User: Which surface of human COQ4, a mitochondrial protein of ubiquinone biosynthesis, does this nanobody cover?

Target sequence: SDGAGPLYSHHLPTSPLQKGLLAAGSAAMALYNPYRHDMVAVLGETTGHRTLKVLRDQMRRDPEGAQILQERPRISTSTLDLGKLQSLPEGSLGREYLRFLDVNRVSPDTRAPTRFVDDEELAYVIQRYREVHDMLHTLLGMPTNILGEIVVKWFEAVQTGLPMCILGAFFGPIRLGAQSLQVLVSELIPWAVQNGRRAPCVLNLYYERRWEQSLRALREELGITAPPMHVQGLA

Starting nanobody: EVQLVESGGGLVQAGGSLRLSCAASGFTFSEYDMDWYRQAPGKQRVVVASIYTSGSTKYSNSVKGRFTISRDNAKNTVYLQMNSLKPEDTAVYYCAAARNTFYSGWGEDYWGQGTQVTVSS

The predicted pose of the binder on its target:
Amino acid sequence: SDGAGPLYSHHLPTSPLQKGLLAAGSAAMALYNPYRHDMVAVLGETTGHRTLKVLRDQMRRDPEGAQILQERPRISTSTLDLGKLQSLPEGSLGREYLRFLDVNRVSPDTRAPTRFVDDEELAYVIQRYREVHDMLHTLLGMPTNILGEIVVKWFEAVQTGLPMCILGAFFGPIRLGAQSLQVLVSELIPWAVQNGRRAPCVLNLYYERRWEQSLRALREELGITAPPMHVQGLA
Amino acid sequence: EVQLVESGGGLVQAGGSLRLSCAASGFTFSEYDMDWYRQAPGKQRVVVASIYTSGSTKYSNSVKGRFTISRDNAKNTVYLQMNSLKPEDTAVYYCAAARNTFYSGWGEDYWGQGTQVTVSS
Repeated sequence: SDGAGPLYSHHLPTSPLQKGLLAAGSAAMALYNPYRHDMVAVLGETTGHRTLKVLRDQMRRDPEGAQILQERPRISTSTLDLGKLQSLPEGSLGREYLRFLDVNRVSPDTRAPTRFVDDEELAYVIQRYREVHDMLHTLLGMPTNILGEIVVKWFEAVQTGLPMCILGAFFGPIRLGAQSLQVLVSELIPWAVQNGRRAPCVLNLYYERRWEQSLRALREELGITAPPMHVQGLA
Repeated sequence: EVQLVESGGGLVQAGGSLRLSCAASGFTFSEYDMDWYRQAPGKQRVVVASIYTSGSTKYSNSVKGRFTISRDNAKNTVYLQMNSLKPEDTAVYYCAAARNTFYSGWGEDYWGQGTQVTVSS
């Protein structure tokens, strides 16, 4: 910020050496225990600076992306009108997002605040990415089981280039059984990569203004094709 | 148990009009997108009009402005009003339904048997 205070709420300034230690430690902790979502967040914040700049710059060039950067929308239970979303037609983005949350037993409020990004705008970009992650599950038709998360990480790695996404995509499969790994490598990764390359940058989508849009129509707009199989029930 | 039954096809002269109907049963109609496809002799079946659960519509360029799709959720019926018909509109017209949820909606779940539309010059 332009005062003596922090650049944004919750900002913790760190030296390059401290960032290196946080990145290495968080990567090790996340590999040891992948459920340490706080460590994945630390890893993303300490390693993503250059990639976040590339993402922010491309968002500025896109009319919808620029509007997101200007208006700084948030996705949380305090900003969502859950009653309105429930009242939307079957198959709308908003209705199916709520269904995704319910079926997978997840909440938009589980995200820790961004702390280690030393630029206010880039801190918003990574926070936005985290908040729209469940939208990507919804768009791709992917559950939150281990296999589904890995598939989404491959899509996100292609779309964003974020180091935490690349590491999750590459090392996440270590935790899969043989059947799931075979399916992942032979069918799901090629599908995720193809869709990631074909679709426009999904961070440029102003989801809060698209709740009423048919999910099917949105997938057609983005060029997202059917997954080669149902991932639910695979471990 | 699921049925999609098309009706309203027939022979009509170019410039004329037809209204196709598709009666649905055996599933929760309001949860499905409804589509009209056509298949001309020797050609692939292609979509001509879609109506989503929201009520919004989409048309192929070849029929835009001439065809109108509509649905009546109370009667479990989707309609295709075809105006200004041309000989190239001659085809078997199929009604199709697709479940539109976060884990589906890419393909058609159910198909009708089709109704012939023939447009004479």

Expert: It covers a patch of helices and loops. The target presents a charged stretch with Arg216, Arg219 and Glu220, a loop carrying Glu90, and less polar surfaces around Phe100 and Pro227. Numbering runs sequentially along each chain, without an antibody scheme. All structures and binding effects here are computed, not measured.

User: Round one changes glutamate 31 to serine in the binder's CDR1. The glutamate rests against target Glu90. Does this reduce binding?

Expert: No, it increases predicted binding, and Ser31 enters the baseline. The serine hydrogen-bonds to target Glu90, which also gains a salt bridge with binder Arg99, while binder Trp106 loses contact with target Leu140. The likely benefit is relief of repulsion between two neighbouring negative charges.

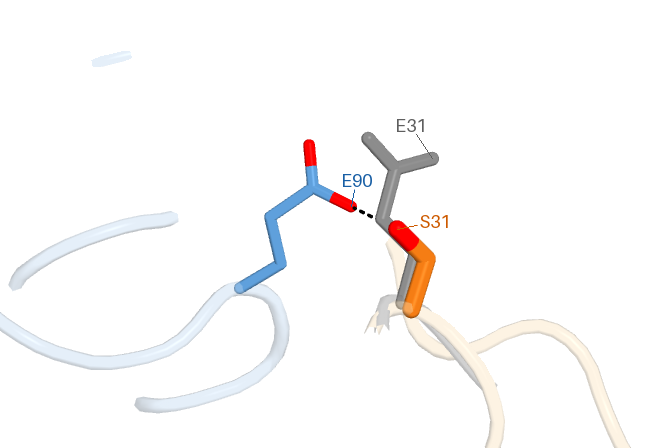
Glutamate 31 to serine beside target Glu90, with the old side chain gray, the new one orange and target residues blue. Only one of the repeated predictions is pictured each time, with dashes for its possible hydrogen bonds; the description keeps to bonds found in a majority of the models.

User: In CDR3, binder Asn100 lies against target Gly91. What is the effect of changing asparagine 100 to leucine?

Expert: Negative, and the predicted loss is large. No reliable bound arrangement emerges, so there are no new contacts to describe. Leucine is similar in size but its side chain cannot hydrogen-bond, which suggests that this spot needs polarity. The baseline keeps Asn100.

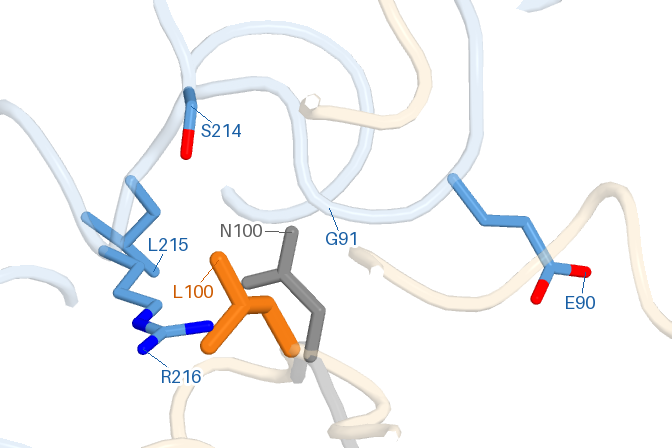
Asparagine 100 to leucine, with target Gly91, Ser214 and Arg216.

User: Does changing asparagine 100 to glutamine, at that same contact with target Gly91, disrupt association?

Expert: Yes, association is predicted to weaken, so the baseline stands. The glutamine leans on target Arg216 and hydrogen-bonds to Arg219. Binder Asp33 and Ser50 gain hydrogen bonds, but Asp33 loses its salt bridge to target Arg216, and binder Ser31 and Thr53 lose their hydrogen bonds to target Glu90. The extra carbon may push the surrounding interface out of register.

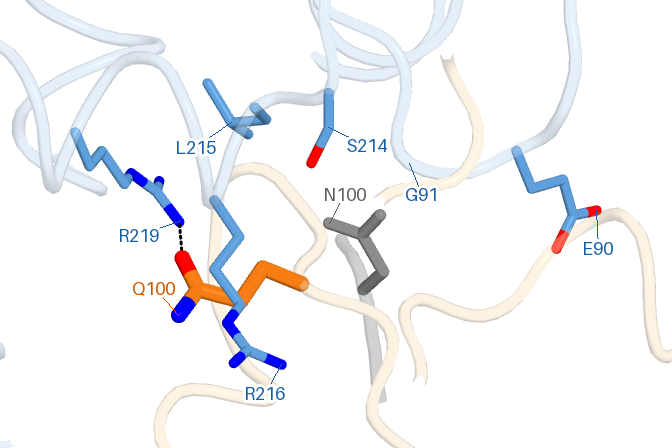
Asparagine 100 to glutamine, with target Gly91, Arg216 and Arg219.

User: Again starting from the residue against target Gly91, does changing asparagine 100 to aspartate compromise recognition?

Expert: No, predicted recognition improves, and Asp100 joins Ser31 in the baseline. It sits against target Leu215 and Arg216 and forms a salt bridge with Arg219. Binder Asp33 gains a hydrogen bond to target Ser214, and binder Ala98 and Arg99 settle against target Arg216 and Glu90, respectively. Binder Ser31 and Thr53 lose their hydrogen bonds here too, so that loss alone is unlikely to explain the glutamine result. Aspartate probably suits the site by offering the target's arginines a negative charge without added length.

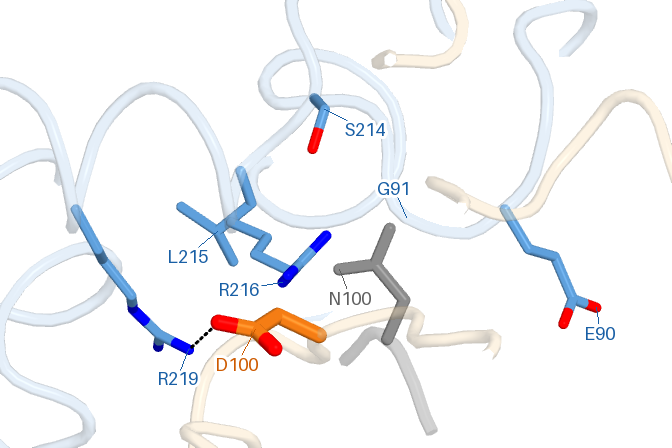
Asparagine 100 to aspartate, with target Leu215, Arg216 and Arg219.

User: Binder Ser31 now only grazes target Pro89 and Glu90. Does changing serine 31 to phenylalanine hurt binding?

Expert: Yes, it hurts predicted binding badly, leaving the nanobody with no dependable placement. A bulky, nonpolar ring may fit poorly beside this acidic loop, even though the serine makes so little contact. Ser31 stays.

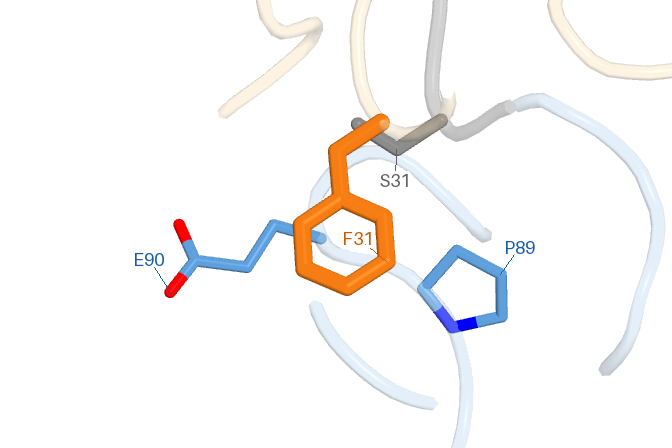
Serine 31 to phenylalanine, with target Pro89 and Glu90.

User: Binder Phe102, in CDR3, nestles among target Arg99, Phe100, Val103 and Thr138, and its backbone hydrogen-bonds to Glu96 and Arg219. Would changing phenylalanine 102 to glutamate be a gain or a loss?

Expert: A large predicted loss, and the baseline is unchanged. The modelled complex is too uncertain to read for contacts. Presumably the replacement gives up the ring's packing and puts a charge in partly nonpolar surroundings, where shedding water is costly.

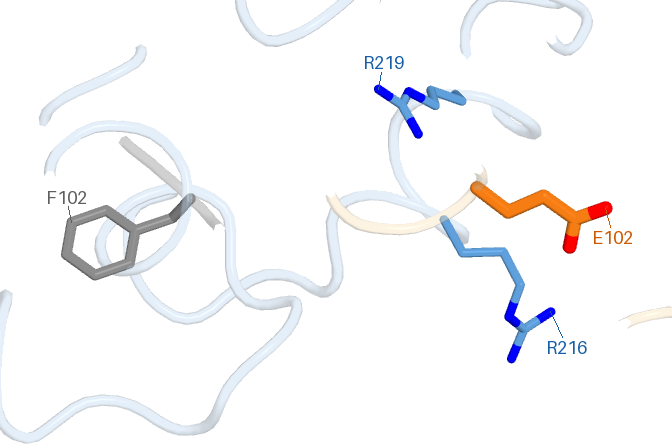
Phenylalanine 102 to glutamate, with the old binder overlaid on the new pose and target Arg216 and Arg219 shown.

User: In CDR2, binder Tyr52 lies against target Ala217 and Glu220 and hydrogen-bonds to the latter. Does changing tyrosine 52 to histidine reduce binding?

Expert: Yes, it sharply reduces computed binding, and no trustworthy arrangement remains. Histidine is aromatic and can hydrogen-bond, but it may be too short to reproduce both the packing and the reach to target Glu220. The baseline keeps Tyr52.

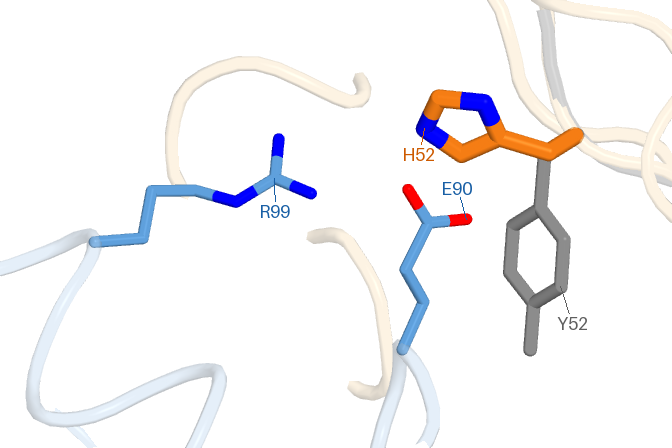
Tyrosine 52 to histidine, with the old binder overlaid on the new pose and target Glu90 and Arg99 shown.

User: This round changes aspartate 100 to glutamate in the binder. The aspartate touches target Leu215 and Arg216 and pairs with Arg219. What is the effect?

Expert: Negative, by a wide predicted margin, with no convincing fit to the target. Asp100 stays. Since the charge is conserved, length is the likely problem. Glutamine fares worse than asparagine and glutamate worse than aspartate, and in each pair the difference is one added methylene group.

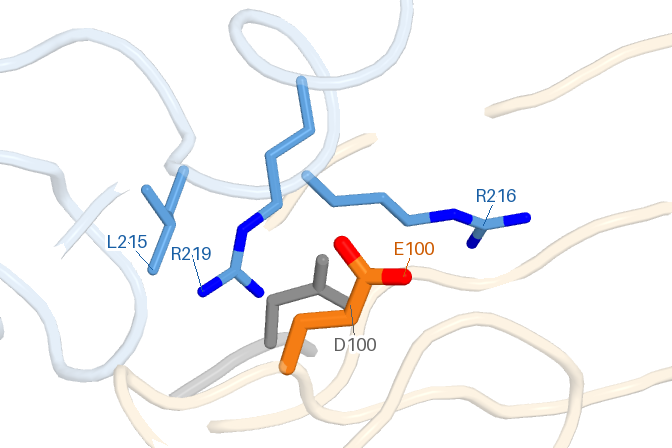
Aspartate 100 to glutamate, with target Leu215, Arg216 and Arg219.

User: Back at the binder ring that contacts target Phe100, Val103 and Thr138, does changing phenylalanine 102 to histidine disrupt association?

Expert: Yes, modelled association is severely disrupted, and the binder's position becomes uncertain. A ring alone seems insufficient, perhaps because the smaller, more polar histidine covers this surface poorly. The replacement is not carried forward.

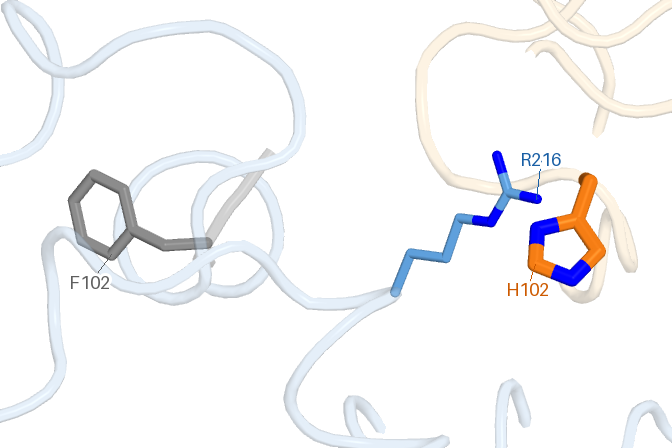
Phenylalanine 102 to histidine, with the old binder overlaid on the new pose and target Arg216 shown.

User: From those same contacts, does changing phenylalanine 102 to tyrosine compromise recognition?

Expert: No, recognition is predicted to improve, and Tyr102 enters the baseline. It keeps the backbone hydrogen bonds and the contacts with target Phe100, Val103 and Thr138, and now also touches Glu96, His137, Gly141 and Met142. It adds hydrogen bonds to target Asn104 and the backbone of Met142, while binder Tyr103 takes over the contact with target Arg99. Tyrosine probably works because it preserves the large ring that glutamate and histidine lack, and its hydroxyl finds polar partners.

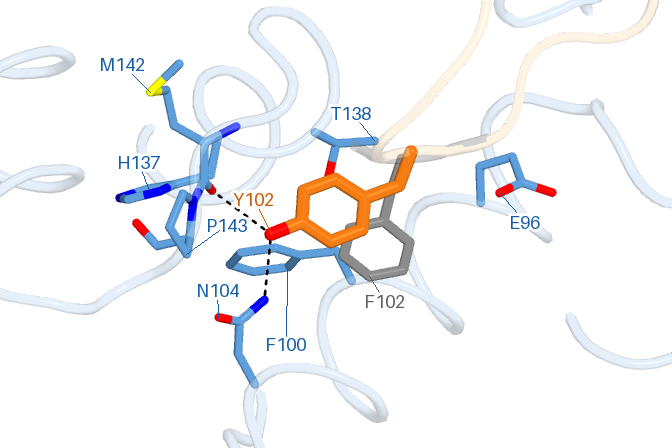
Phenylalanine 102 to tyrosine, with target Phe100, Asn104, Thr138 and Met142.

User: Binder Ser54, in CDR2, has no consistent contact with the target in this baseline. Does changing serine 54 to glycine hurt binding?

Expert: No, it helps predicted binding, so the baseline takes Gly54. The glycine makes no lasting contact either, though nearby binder Tyr52 now touches target Ser214. The contacts do not clearly explain the gain. Glycine's backbone freedom might let the loop settle more comfortably.

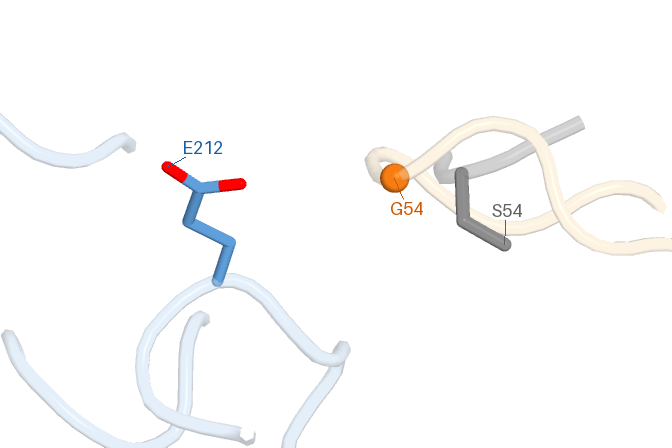
Serine 54 to glycine, with target Glu212.

User: Binder Tyr52 now covers target Ser214, Ala217 and Glu220, keeping its hydrogen bond. Would changing tyrosine 52 to serine be a gain or a loss?

Expert: A heavy loss in the predictions, with no well-defined complex. Serine retains a hydroxyl but lacks the ring that carries it outward. Together with the histidine result, this suggests that the site needs tyrosine's bulk and reach. Tyr52 stays.

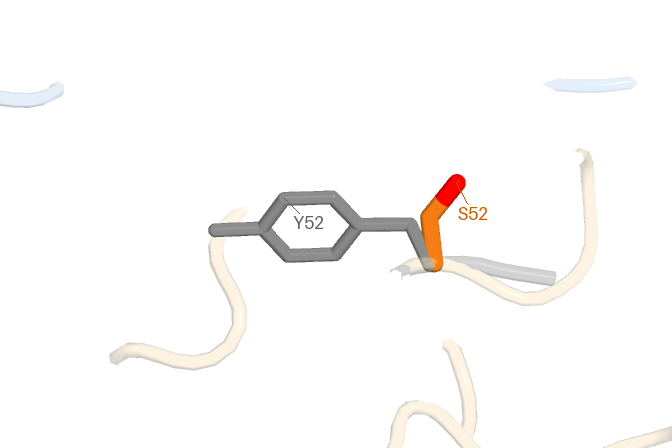
Tyrosine 52 to serine, with the old binder overlaid on the new pose.

User: In CDR1, binder Asp33 hydrogen-bonds to target Ser214 and lies against Arg216 in a salt bridge. Does changing aspartate 33 to histidine reduce binding?

Expert: Yes, expected binding falls steeply, and the nanobody cannot be placed reliably. Histidine removes the negative charge and adds bulk beside target Arg216, and either could be responsible. The baseline keeps Asp33.

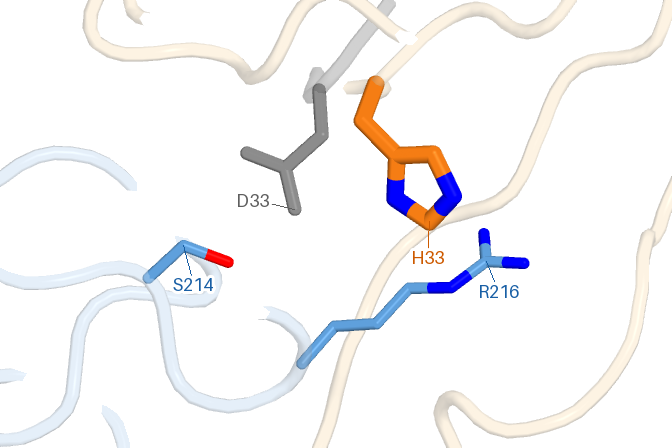
Aspartate 33 to histidine, with target Ser214 and Arg216.

User: Binder Thr101, in CDR3, hydrogen-bonds through its backbone to target Arg219. What is the effect of changing threonine 101 to aspartate?

Expert: Negative: predicted binding weakens, and Thr101 stays. The backbone bond survives, but the new carboxylate sits close to target Glu96. Binder Tyr103 gains a backbone hydrogen bond to target His230, yet binder Tyr102 loses packing against target Glu96 and Val103, as does binder Tyr52 against target Glu220. Repulsion from Glu96 probably unsettles the loop.

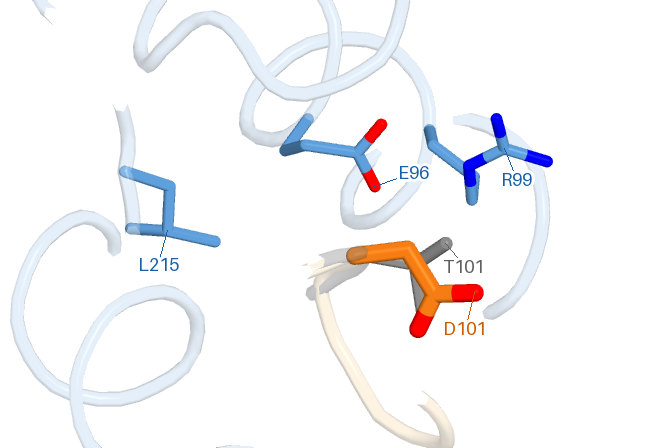
Threonine 101 to aspartate, with target Glu96, Arg99 and Leu215.

User: Which design comes out best overall?

Expert: The one combining glutamate 31 to serine, serine 54 to glycine, asparagine 100 to aspartate and phenylalanine 102 to tyrosine. It is predicted to bind far better than the starting nanobody, and its interface is modelled with confidence.

Final sequence: EVQLVESGGGLVQAGGSLRLSCAASGFTFSSYDMDWYRQAPGKQRVVVASIYTGGSTKYSNSVKGRFTISRDNAKNTVYLQMNSLKPEDTAVYYCAAARDTYYSGWGEDYWGQGTQVTVSS

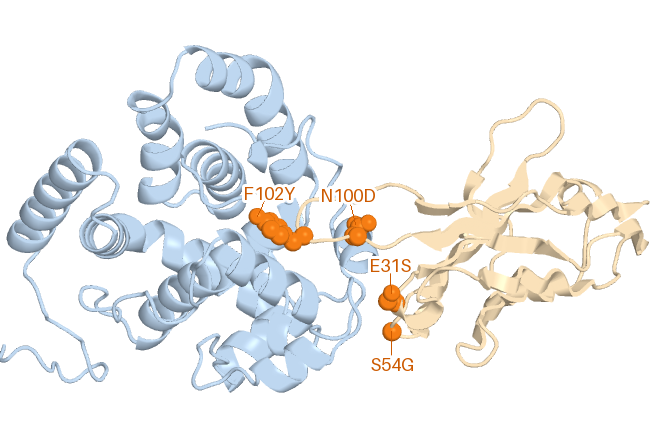
The whole final complex, with the target pale blue, the binder pale orange and the side chains that differ from the start as orange spheres.

User: What does this target want from a binder?

Expert: The predictions favor acidic side chains facing target Arg216 and Arg219. Binder Asp33, Asp35 and Glu108 pair with the first, and the short Asp100 pairs with the second, which also holds the binder's backbone at positions 101, 102 and 104. Binder Lys58 and Arg99 supply positive partners for target Glu220 and Glu90.

They also favor large aromatic residues that can hydrogen-bond: binder Tyr52 against target Ala217 and Glu220, and binder Tyr102 against target Phe100 and Val103, reaching Asn104 and, in the final model, Gln232. Binder Trp106 covers target Ile224 through Pro227, although its role, like those of binder Asp35, Lys58, Arg99 and Glu108, is inferred from contacts alone. At the margins, small residues are preferred, with serine at binder position 31 and glycine at 54.

On the binder, the predictions argue against acids at 31 and 101, where they face target glutamates, and against a bulky ring at 31. They likewise disfavor histidine at 33, a longer or nonpolar side chain at 100, and smaller substitutes for the rings at 52 and 102.